# Designing a minibinder for a B30.2/SPRY domain

The target is a B30.2/SPRY domain-containing protein from Archelosauria.

Target sequence: HDTSVILDPVTAHPDLILSEDQTCVTKGDTTQNVPDNPERFDSSVCVLGSEGFTSGIHYWEMEVGNGGDWWAVGVARESIKRKGWLNFSPVEKIWAVECDWGKYQALDSSVIHLPLNERLGKIGVSLDFKERHVAFYDIDNMVPIYTFKEVSFSDEKIFPFFCIWRTPGKYIKLCDREKS

Starting binder: MTIEEFLALFREAVKKVTSHRALRQLIAAFYEAFGGDPEFRQEFERTVSEVEDEFYERRKAAQ

Predicted complex (target, then binder):
Amino acid sequence: HDTSVILDPVTAHPDLILSEDQTCVTKGDTTQNVPDNPERFDSSVCVLGSEGFTSGIHYWEMEVGNGGDWWAVGVARESIKRKGWLNFSPVEKIWAVECDWGKYQALDSSVIHLPLNERLGKIGVSLDFKERHVAFYDIDNMVPIYTFKEVSFSDEKIFPFFCIWRTPGKYIKLCDREKS
Amino acid sequence: MTIEEFLALFREAVKKVTSHRALRQLIAAFYEAFGGDPEFRQEFERTVSEVEDEFYERRKAAQ
């Protein structure tokens, strides 16, 4: 019953290009001519999913193998700072895993090194409001990567969160799947 | 402190960081310090673009 996650162009940093079906994000060669509306990230090169969640369990997958030198994916509270640069951490209302030049890290209260032996191709994200977990999975190897616990959702909508940095032609792509 | 002095401190600090996380933290900290001056913000944003390019090239050369 889970619907596929798609990207919200209203929130996308001006340097991002979203595919027509809103499932793929890349950093373009040029800054896009888009409004500086309140919802749009103006400094951190990020974008949110179109649907925010308030309850239940939600799961989505994405291809990150072509994400380039730096990317981050996870979830964010609706009230995340849109203007100015973020410090990607739970204090900033973000729960994310990043790739930094081949090193994988969970961006918890402190940075947690994730000792993965292989480059991630597909990553899964699970958002569980009852257990207050945000969990990440290596889909190719069918193993868990990391689980944020005791997450403070604060009765806000929680959105899928994506950042990709610098490398033209690199992308993150949401996978098409049926949700149960 | 002048805009020029502030930006010089920022550029020197950027030369010392070695991870994308450290760079993000540094940018955010300096951004919060400038006090909202529109001219300063414009100069800072241009400087951020320049230092991000330099950081990327430094990381690329180290590979």

All structures and effects here are computed predictions, and real binding may differ.

## A28V

Ala28, in the binder's second helix, touches the target's Trp85. With valine there, predicted affinity is higher. Val28 also reaches the target's Leu86 and Asn87, and this broader fit probably outweighs a lost salt bridge between binder Glu32 and target Lys81. This variant becomes the working design.

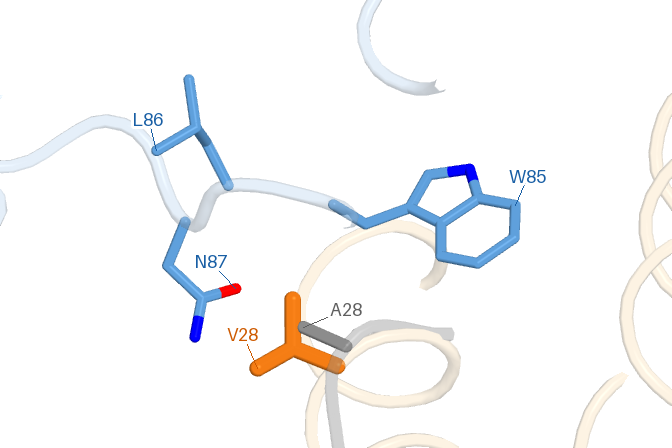
A28V beside the target's Trp85, Leu86 and Asn87, with the old side chain gray, the new one orange and target residues blue. Each close-up shows one of several predicted models, with close polar atoms joined by dashes; the text goes by what most predictions agree on, which may be fewer bonds.

## V28I and K60E

Val28 rests on the target's Trp85, Leu86 and Asn87, while Lys60, in the binder's third helix, grazes target Trp101. The pair is expected to reduce affinity. Ile28 misses Leu86, and Glu60 puts a negative charge near the target's Asp69. Either could be responsible, and neither is kept.

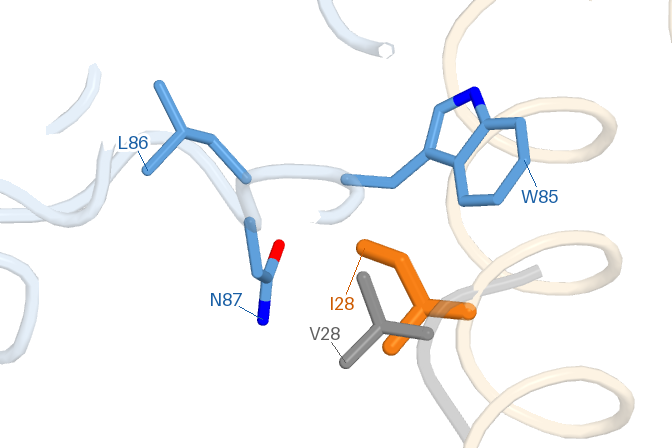
V28I with the target's Trp85, Leu86 and Asn87.

## V48T and R59M

In the third helix, Val48 touches the target's Trp85, and Arg59 lies against target Trp101 while forming a salt bridge with Asp100. The predicted effect is negative. Both tryptophan contacts survive, but neutral methionine cannot make the salt bridge, and threonine may be too polar for its spot. Val48 and Arg59 stay.

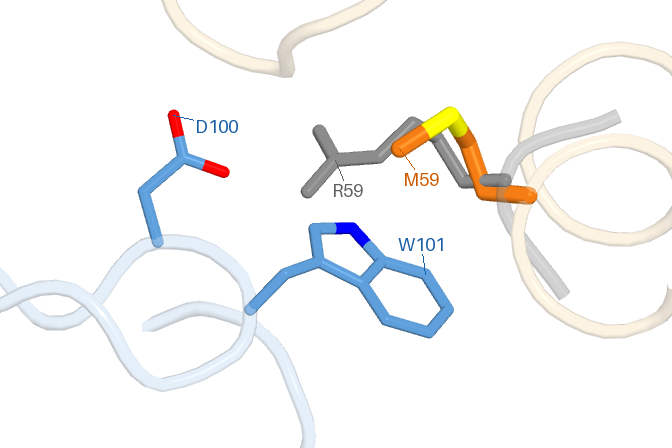
R59M near the target's Asp100 and Trp101.

## R24K and R59P

Arg24, in the second helix, meets the target's Phe88 and pairs with its Glu98. Arg59 does the same with Trp101 and Asp100. Predicted affinity is far lower, and the variant is dropped. No reliable bound arrangement emerges, so contacts cannot be read. Proline may disrupt the third helix, though the lysine could contribute too.

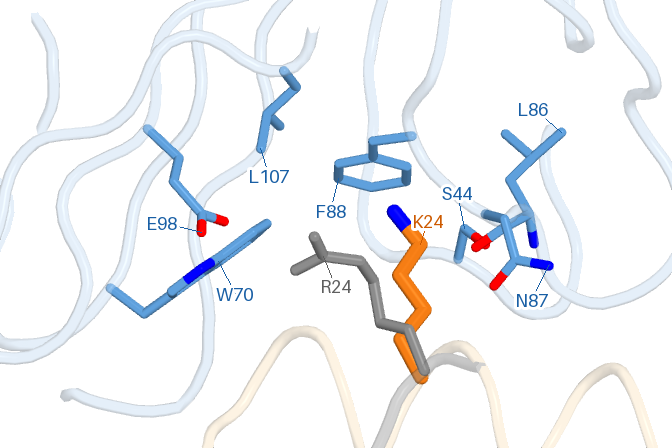
R24K, overlaid on the working design's pose, with target residues including Trp70, Phe88 and Glu98.

## E45L and R59K

Binder Glu45 sits against the target's Trp85, and Arg59 engages its Asp100 and Trp101. This variant is predicted to bind more weakly and is set aside. Leu45 and Lys59 keep the tryptophan contacts, but the salt bridge disappears. Positive charge alone seems insufficient, perhaps because lysine lacks arginine's reach and broad hydrogen-bonding tip. The leucine's share is unknown.

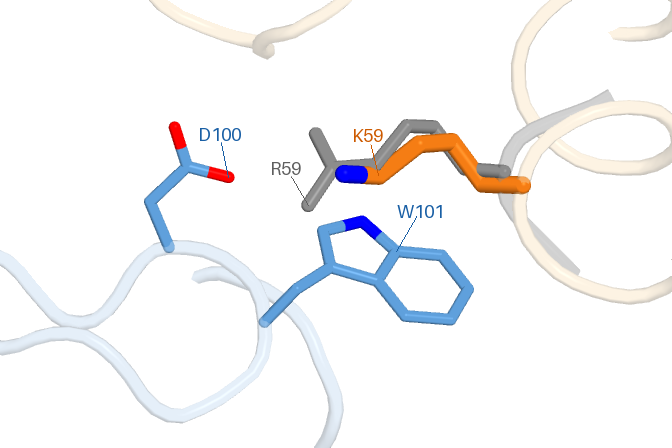
R59K beside the target's Asp100 and Trp101.

## Y31N and E52W

The binder's Tyr31 covers the target's Gly84 and Trp85, and its Glu52 touches target Trp165. These changes are predicted to destabilize the complex greatly, so both are discarded. Asn31 retains only Trp85, binder Val28 slips off Leu86, and Trp52 finds no new partner. Removing the ring at position 31 plausibly loosens the fit along this target loop.

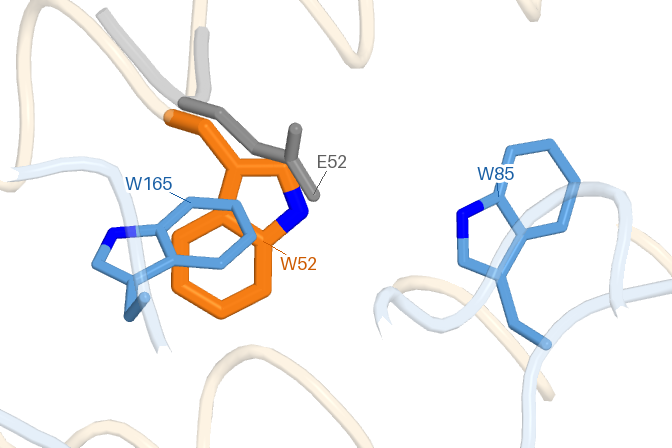
E52W with the target's Trp85 and Trp165.

## I27N and K60I

Binder Ile27 leans on the target's Trp85, and Lys60 only brushes its Trp101. Predicted affinity is lower, leaving the working design unchanged. Asn27 still meets Trp85, but a polar amide is probably a poorer partner for the ring. Ile60 makes no lasting contact, and binder Glu45 loses touch with Trp85.

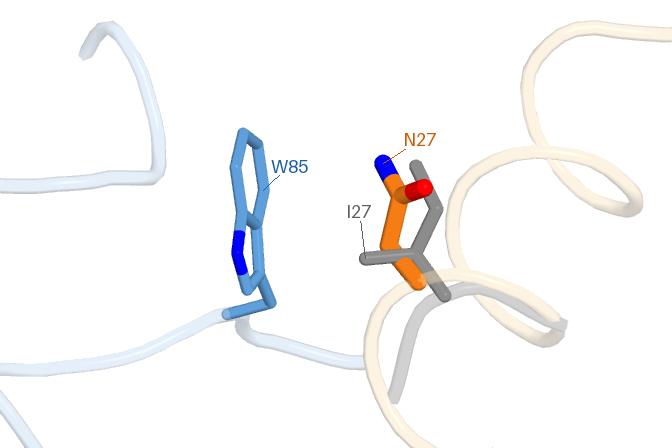
I27N against the target's Trp85.

## L26V and V48A

The binder's Leu26 has no consistent target contact, whereas Val48 adjoins the target's Trp85. Shrinking both is expected to reduce affinity, and neither change is retained. Ala48 still touches Trp85, presumably with less surface, and binder Glu45 now sits near the like-charged target Asp42. Val26 remains off the interface, though it might affect the binder's own packing.

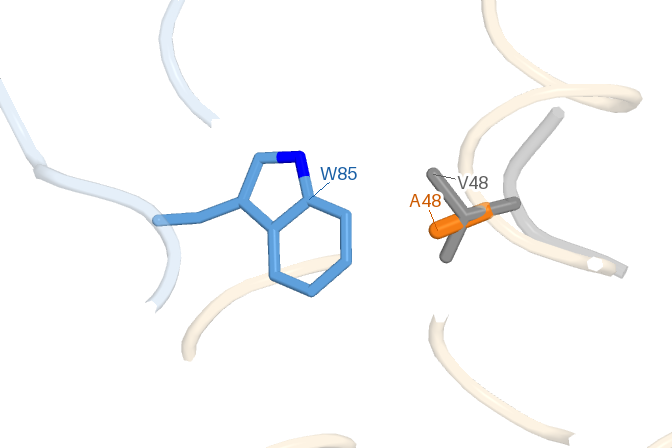
V48A next to the target's Trp85.

## E52F and R59V

Binder Glu52 contacts the target's Trp165, while Arg59 holds its Asp100 and Trp101. The predicted effect is negative, so the pair is rejected. Phe52 spans Trp85 and Trp165, and new hydrogen bonds link binder Glu45 to target Ser43 and Trp85, and binder Tyr56 to target Thr167. These gains apparently cannot offset losing the Asp100 salt bridge and binder Phe44's contact with Trp85.

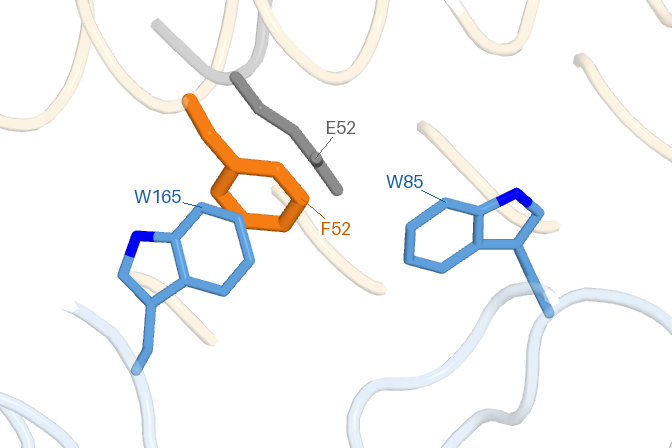
E52F with the target's Trp85 and Trp165.

## E52M and Y56D

Glu52 borders the target's Trp165. One helical turn along, Tyr56 hydrogen-bonds to target Asp69 and nestles among Trp101, Trp165 and Arg166. The variant is predicted to bind more weakly and is not adopted. Met52 adds contact with Arg166, and Asp56 forms a salt bridge to it but gives up Asp69 and Trp165. The new ion pair is probably a poor trade for tyrosine's ring and hydroxyl.

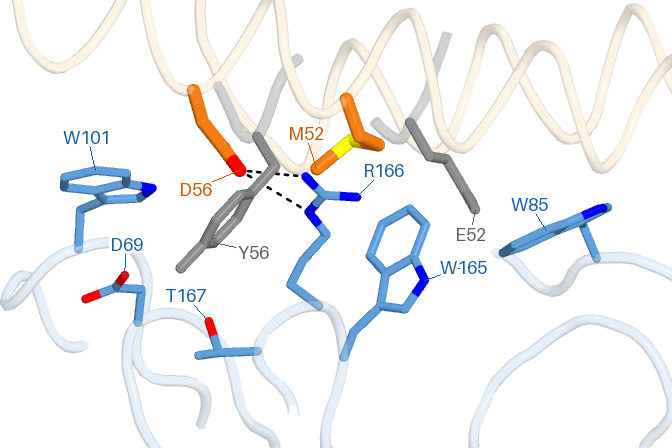
Y56D and E52M among the target's Asp69, Trp101, Trp165 and Arg166.

## Y31W

Binder Tyr31 lies over the target's Gly84 and Trp85. With tryptophan, predicted affinity is essentially unchanged. Trp31 keeps Trp85 but not Gly84, suggesting that another aromatic ring is tolerated without adding much here. The working design keeps tyrosine.

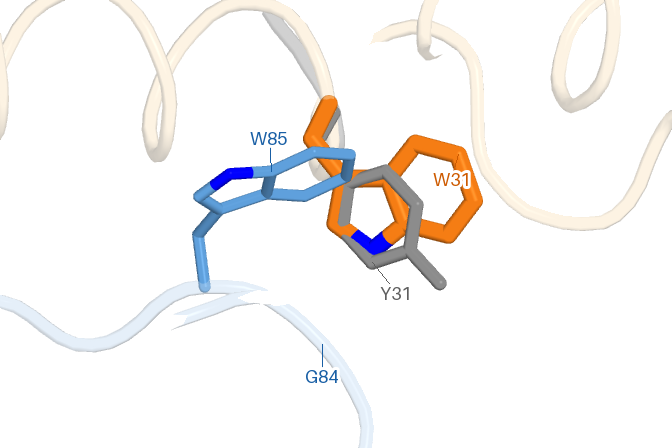
Y31W beside the target's Gly84 and Trp85.

## R24K and I27V

The binder's Arg24 contacts the target's Phe88 and Glu98, and Ile27 touches its Trp85. Together the changes are predicted to destabilize the complex, and both are dropped. Lys24 stays on Phe88 but loses the Glu98 salt bridge, echoing lysine at position 59. Val27 still reaches Trp85, though its smaller size may also cost something.

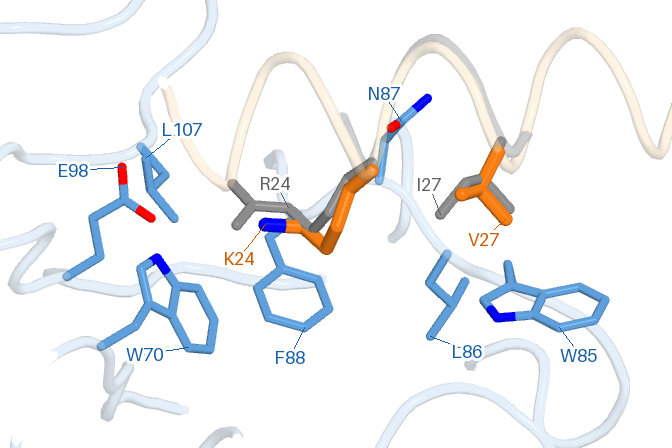
R24K and I27V with target residues including Trp85, Phe88 and Glu98.

## Y56D and R59K

Binder Tyr56 contacts the target's Asp69, Trp101, Trp165 and Arg166, beside Arg59's salt bridge to Asp100. The predicted effect is strongly negative, and the working design stands. Asp56 pairs with Arg166 and touches target Trp70, while Lys59 retains only Trp101. Losing the tyrosine's contacts and the Asp100 bridge together likely strips this end of the helix of its main anchors.

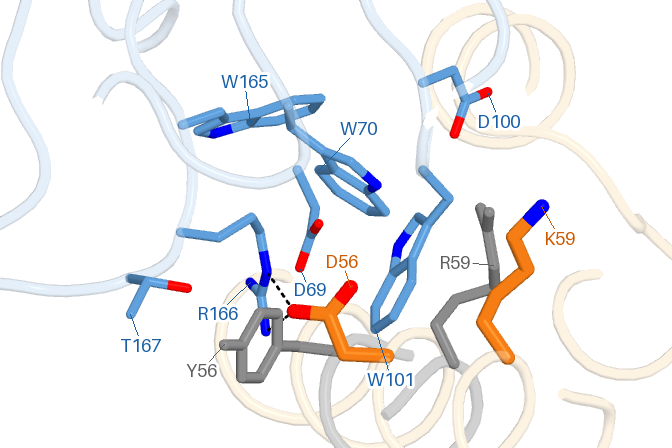
Y56D and R59K amid the target's Asp69, Asp100, Trp101, Trp165 and Arg166.

## Y31K and F44Y

Tyr31 and Phe44 approach the target's Trp85 from different binder helices, with Tyr31 also touching Gly84. This variant is predicted to bind far more weakly and is discarded. Tyr44 preserves its contact, but Lys31 has no stable partner, and binder Val28 loses Leu86. The resemblance to the Y31N variant suggests that position 31 needs a ring, although neither change is tested alone.

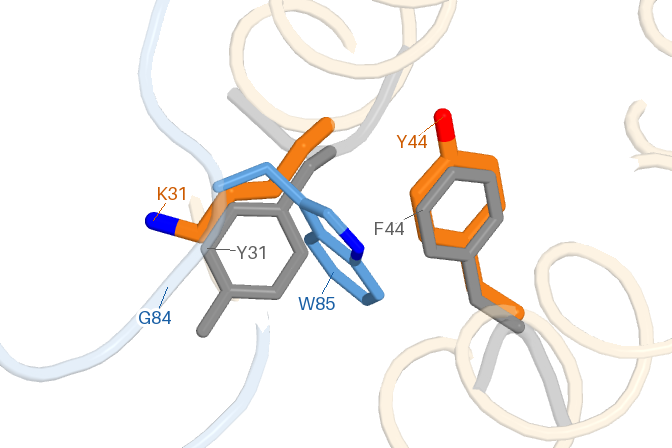
Y31K and F44Y near the target's Gly84 and Trp85.

## V28L

Binder Val28 fits against the target's Trp85, Leu86 and Asn87. Leucine is expected to reduce affinity, so valine stays. Like isoleucine, Leu28 misses Leu86, and binder Glu45 also parts from Trp85. The site seems selective for size, with alanine too small and these larger side chains unable to settle in as valine does.

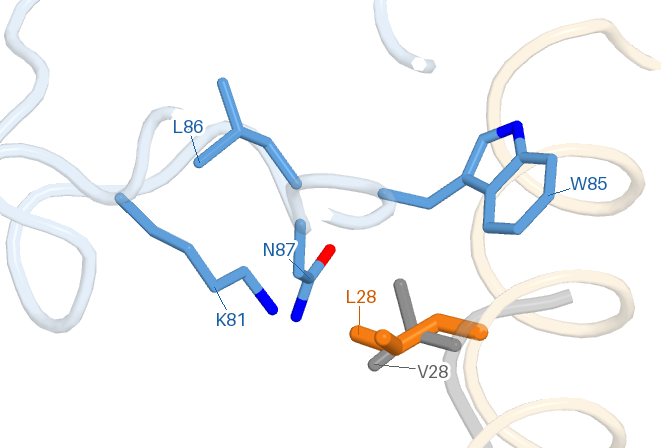
V28L with the target's Lys81, Trp85, Leu86 and Asn87.

## R21V and F34L

In the binder's second helix, Arg21 touches the target's Val111, while Phe34 has no regular target contact. The pair is expected to enhance affinity and joins the working design. Val21 keeps Val111, and Leu34 remains off the interface. Elsewhere, binder Arg24 gains target Leu86 and Asn87, and binder Phe55 gains target Trp70. A compact nonpolar partner may suit Val111, or the helices may seat better, but neither change can be credited separately.

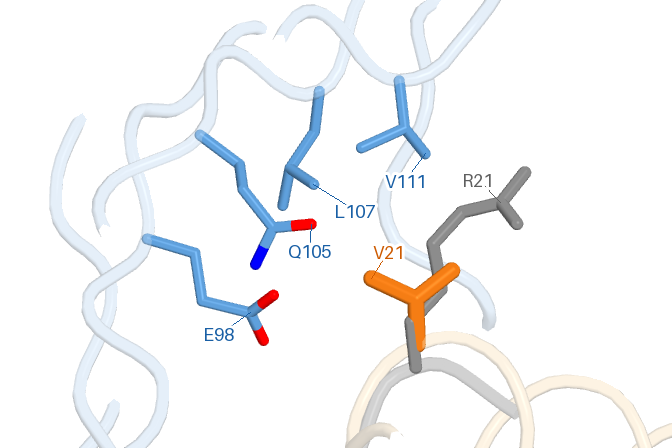
R21V near the target's Glu98, Gln105, Leu107 and Val111.

## Y31W and E45N

Binder Tyr31 covers the target's Gly84 and Trp85, and Glu45 also rests on Trp85. These changes are predicted to stabilize the complex, and both are kept. Trp31 holds Gly84 and Trp85, and Asn45 hydrogen-bonds to Trp85, although binder Arg24 loses Leu86 and Phe44 loses Trp85. Since Y31W alone made little difference earlier, the hydrogen bond is a plausible cause, but the two changes may cooperate, and the working design has changed since then.

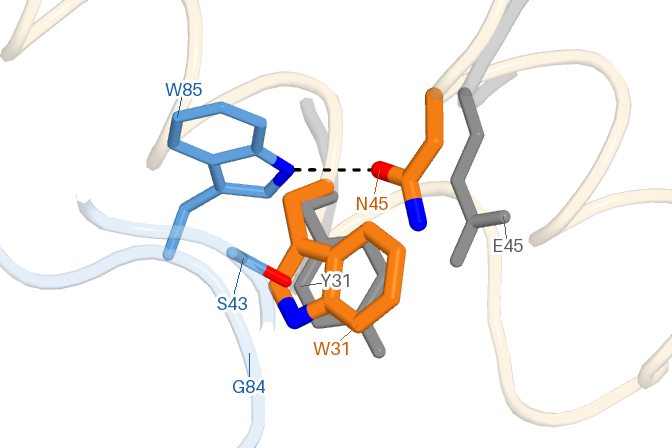
Y31W and E45N with the target's Ser43, Gly84 and Trp85.

## What this target wants from a binder

The best design carries R21V, A28V, Y31W, F34L and E45N. Its interface is modelled with confidence, and its predicted affinity is far higher than the starting binder's.

Final binder: MTIEEFLALFREAVKKVTSHVALRQLIVAFWEALGGDPEFRQEFNRTVSEVEDEFYERRKAAQ

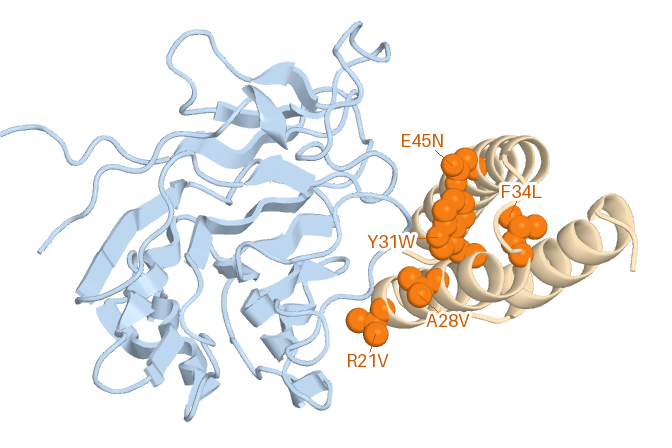
The final complex, with the target pale blue, the binder pale orange and side chains that differ from the start as orange spheres.

The predictions favor surrounding the target's Trp85 with nonpolar binder side chains: Ile27, Val48, an aromatic ring at 31, and valine at 28, sized to reach Leu86 as well. Asn45 adds a hydrogen bond to that tryptophan.

They also favor binder arginines at 24 and 59, paired with the target's Glu98 and Asp100, and tyrosine at 56, which hydrogen-bonds to target Asp69 and contacts Trp101 and Trp165. Binder Val21 suits target Val111. Binder His20 engages the target's Trp70, Asp100 and Trp165 but is never varied, so its importance is untested.

The predictions argue against replacing either arginine, even with lysine, and against removing the rings at 31 and 56, enlarging Val28, or making 27 and 48 smaller or polar. Proline in the third helix and negative charge near the target's Asp69 also look unfavorable. Most of these lessons come from paired changes, so they are less certain than the preference for valine at 28.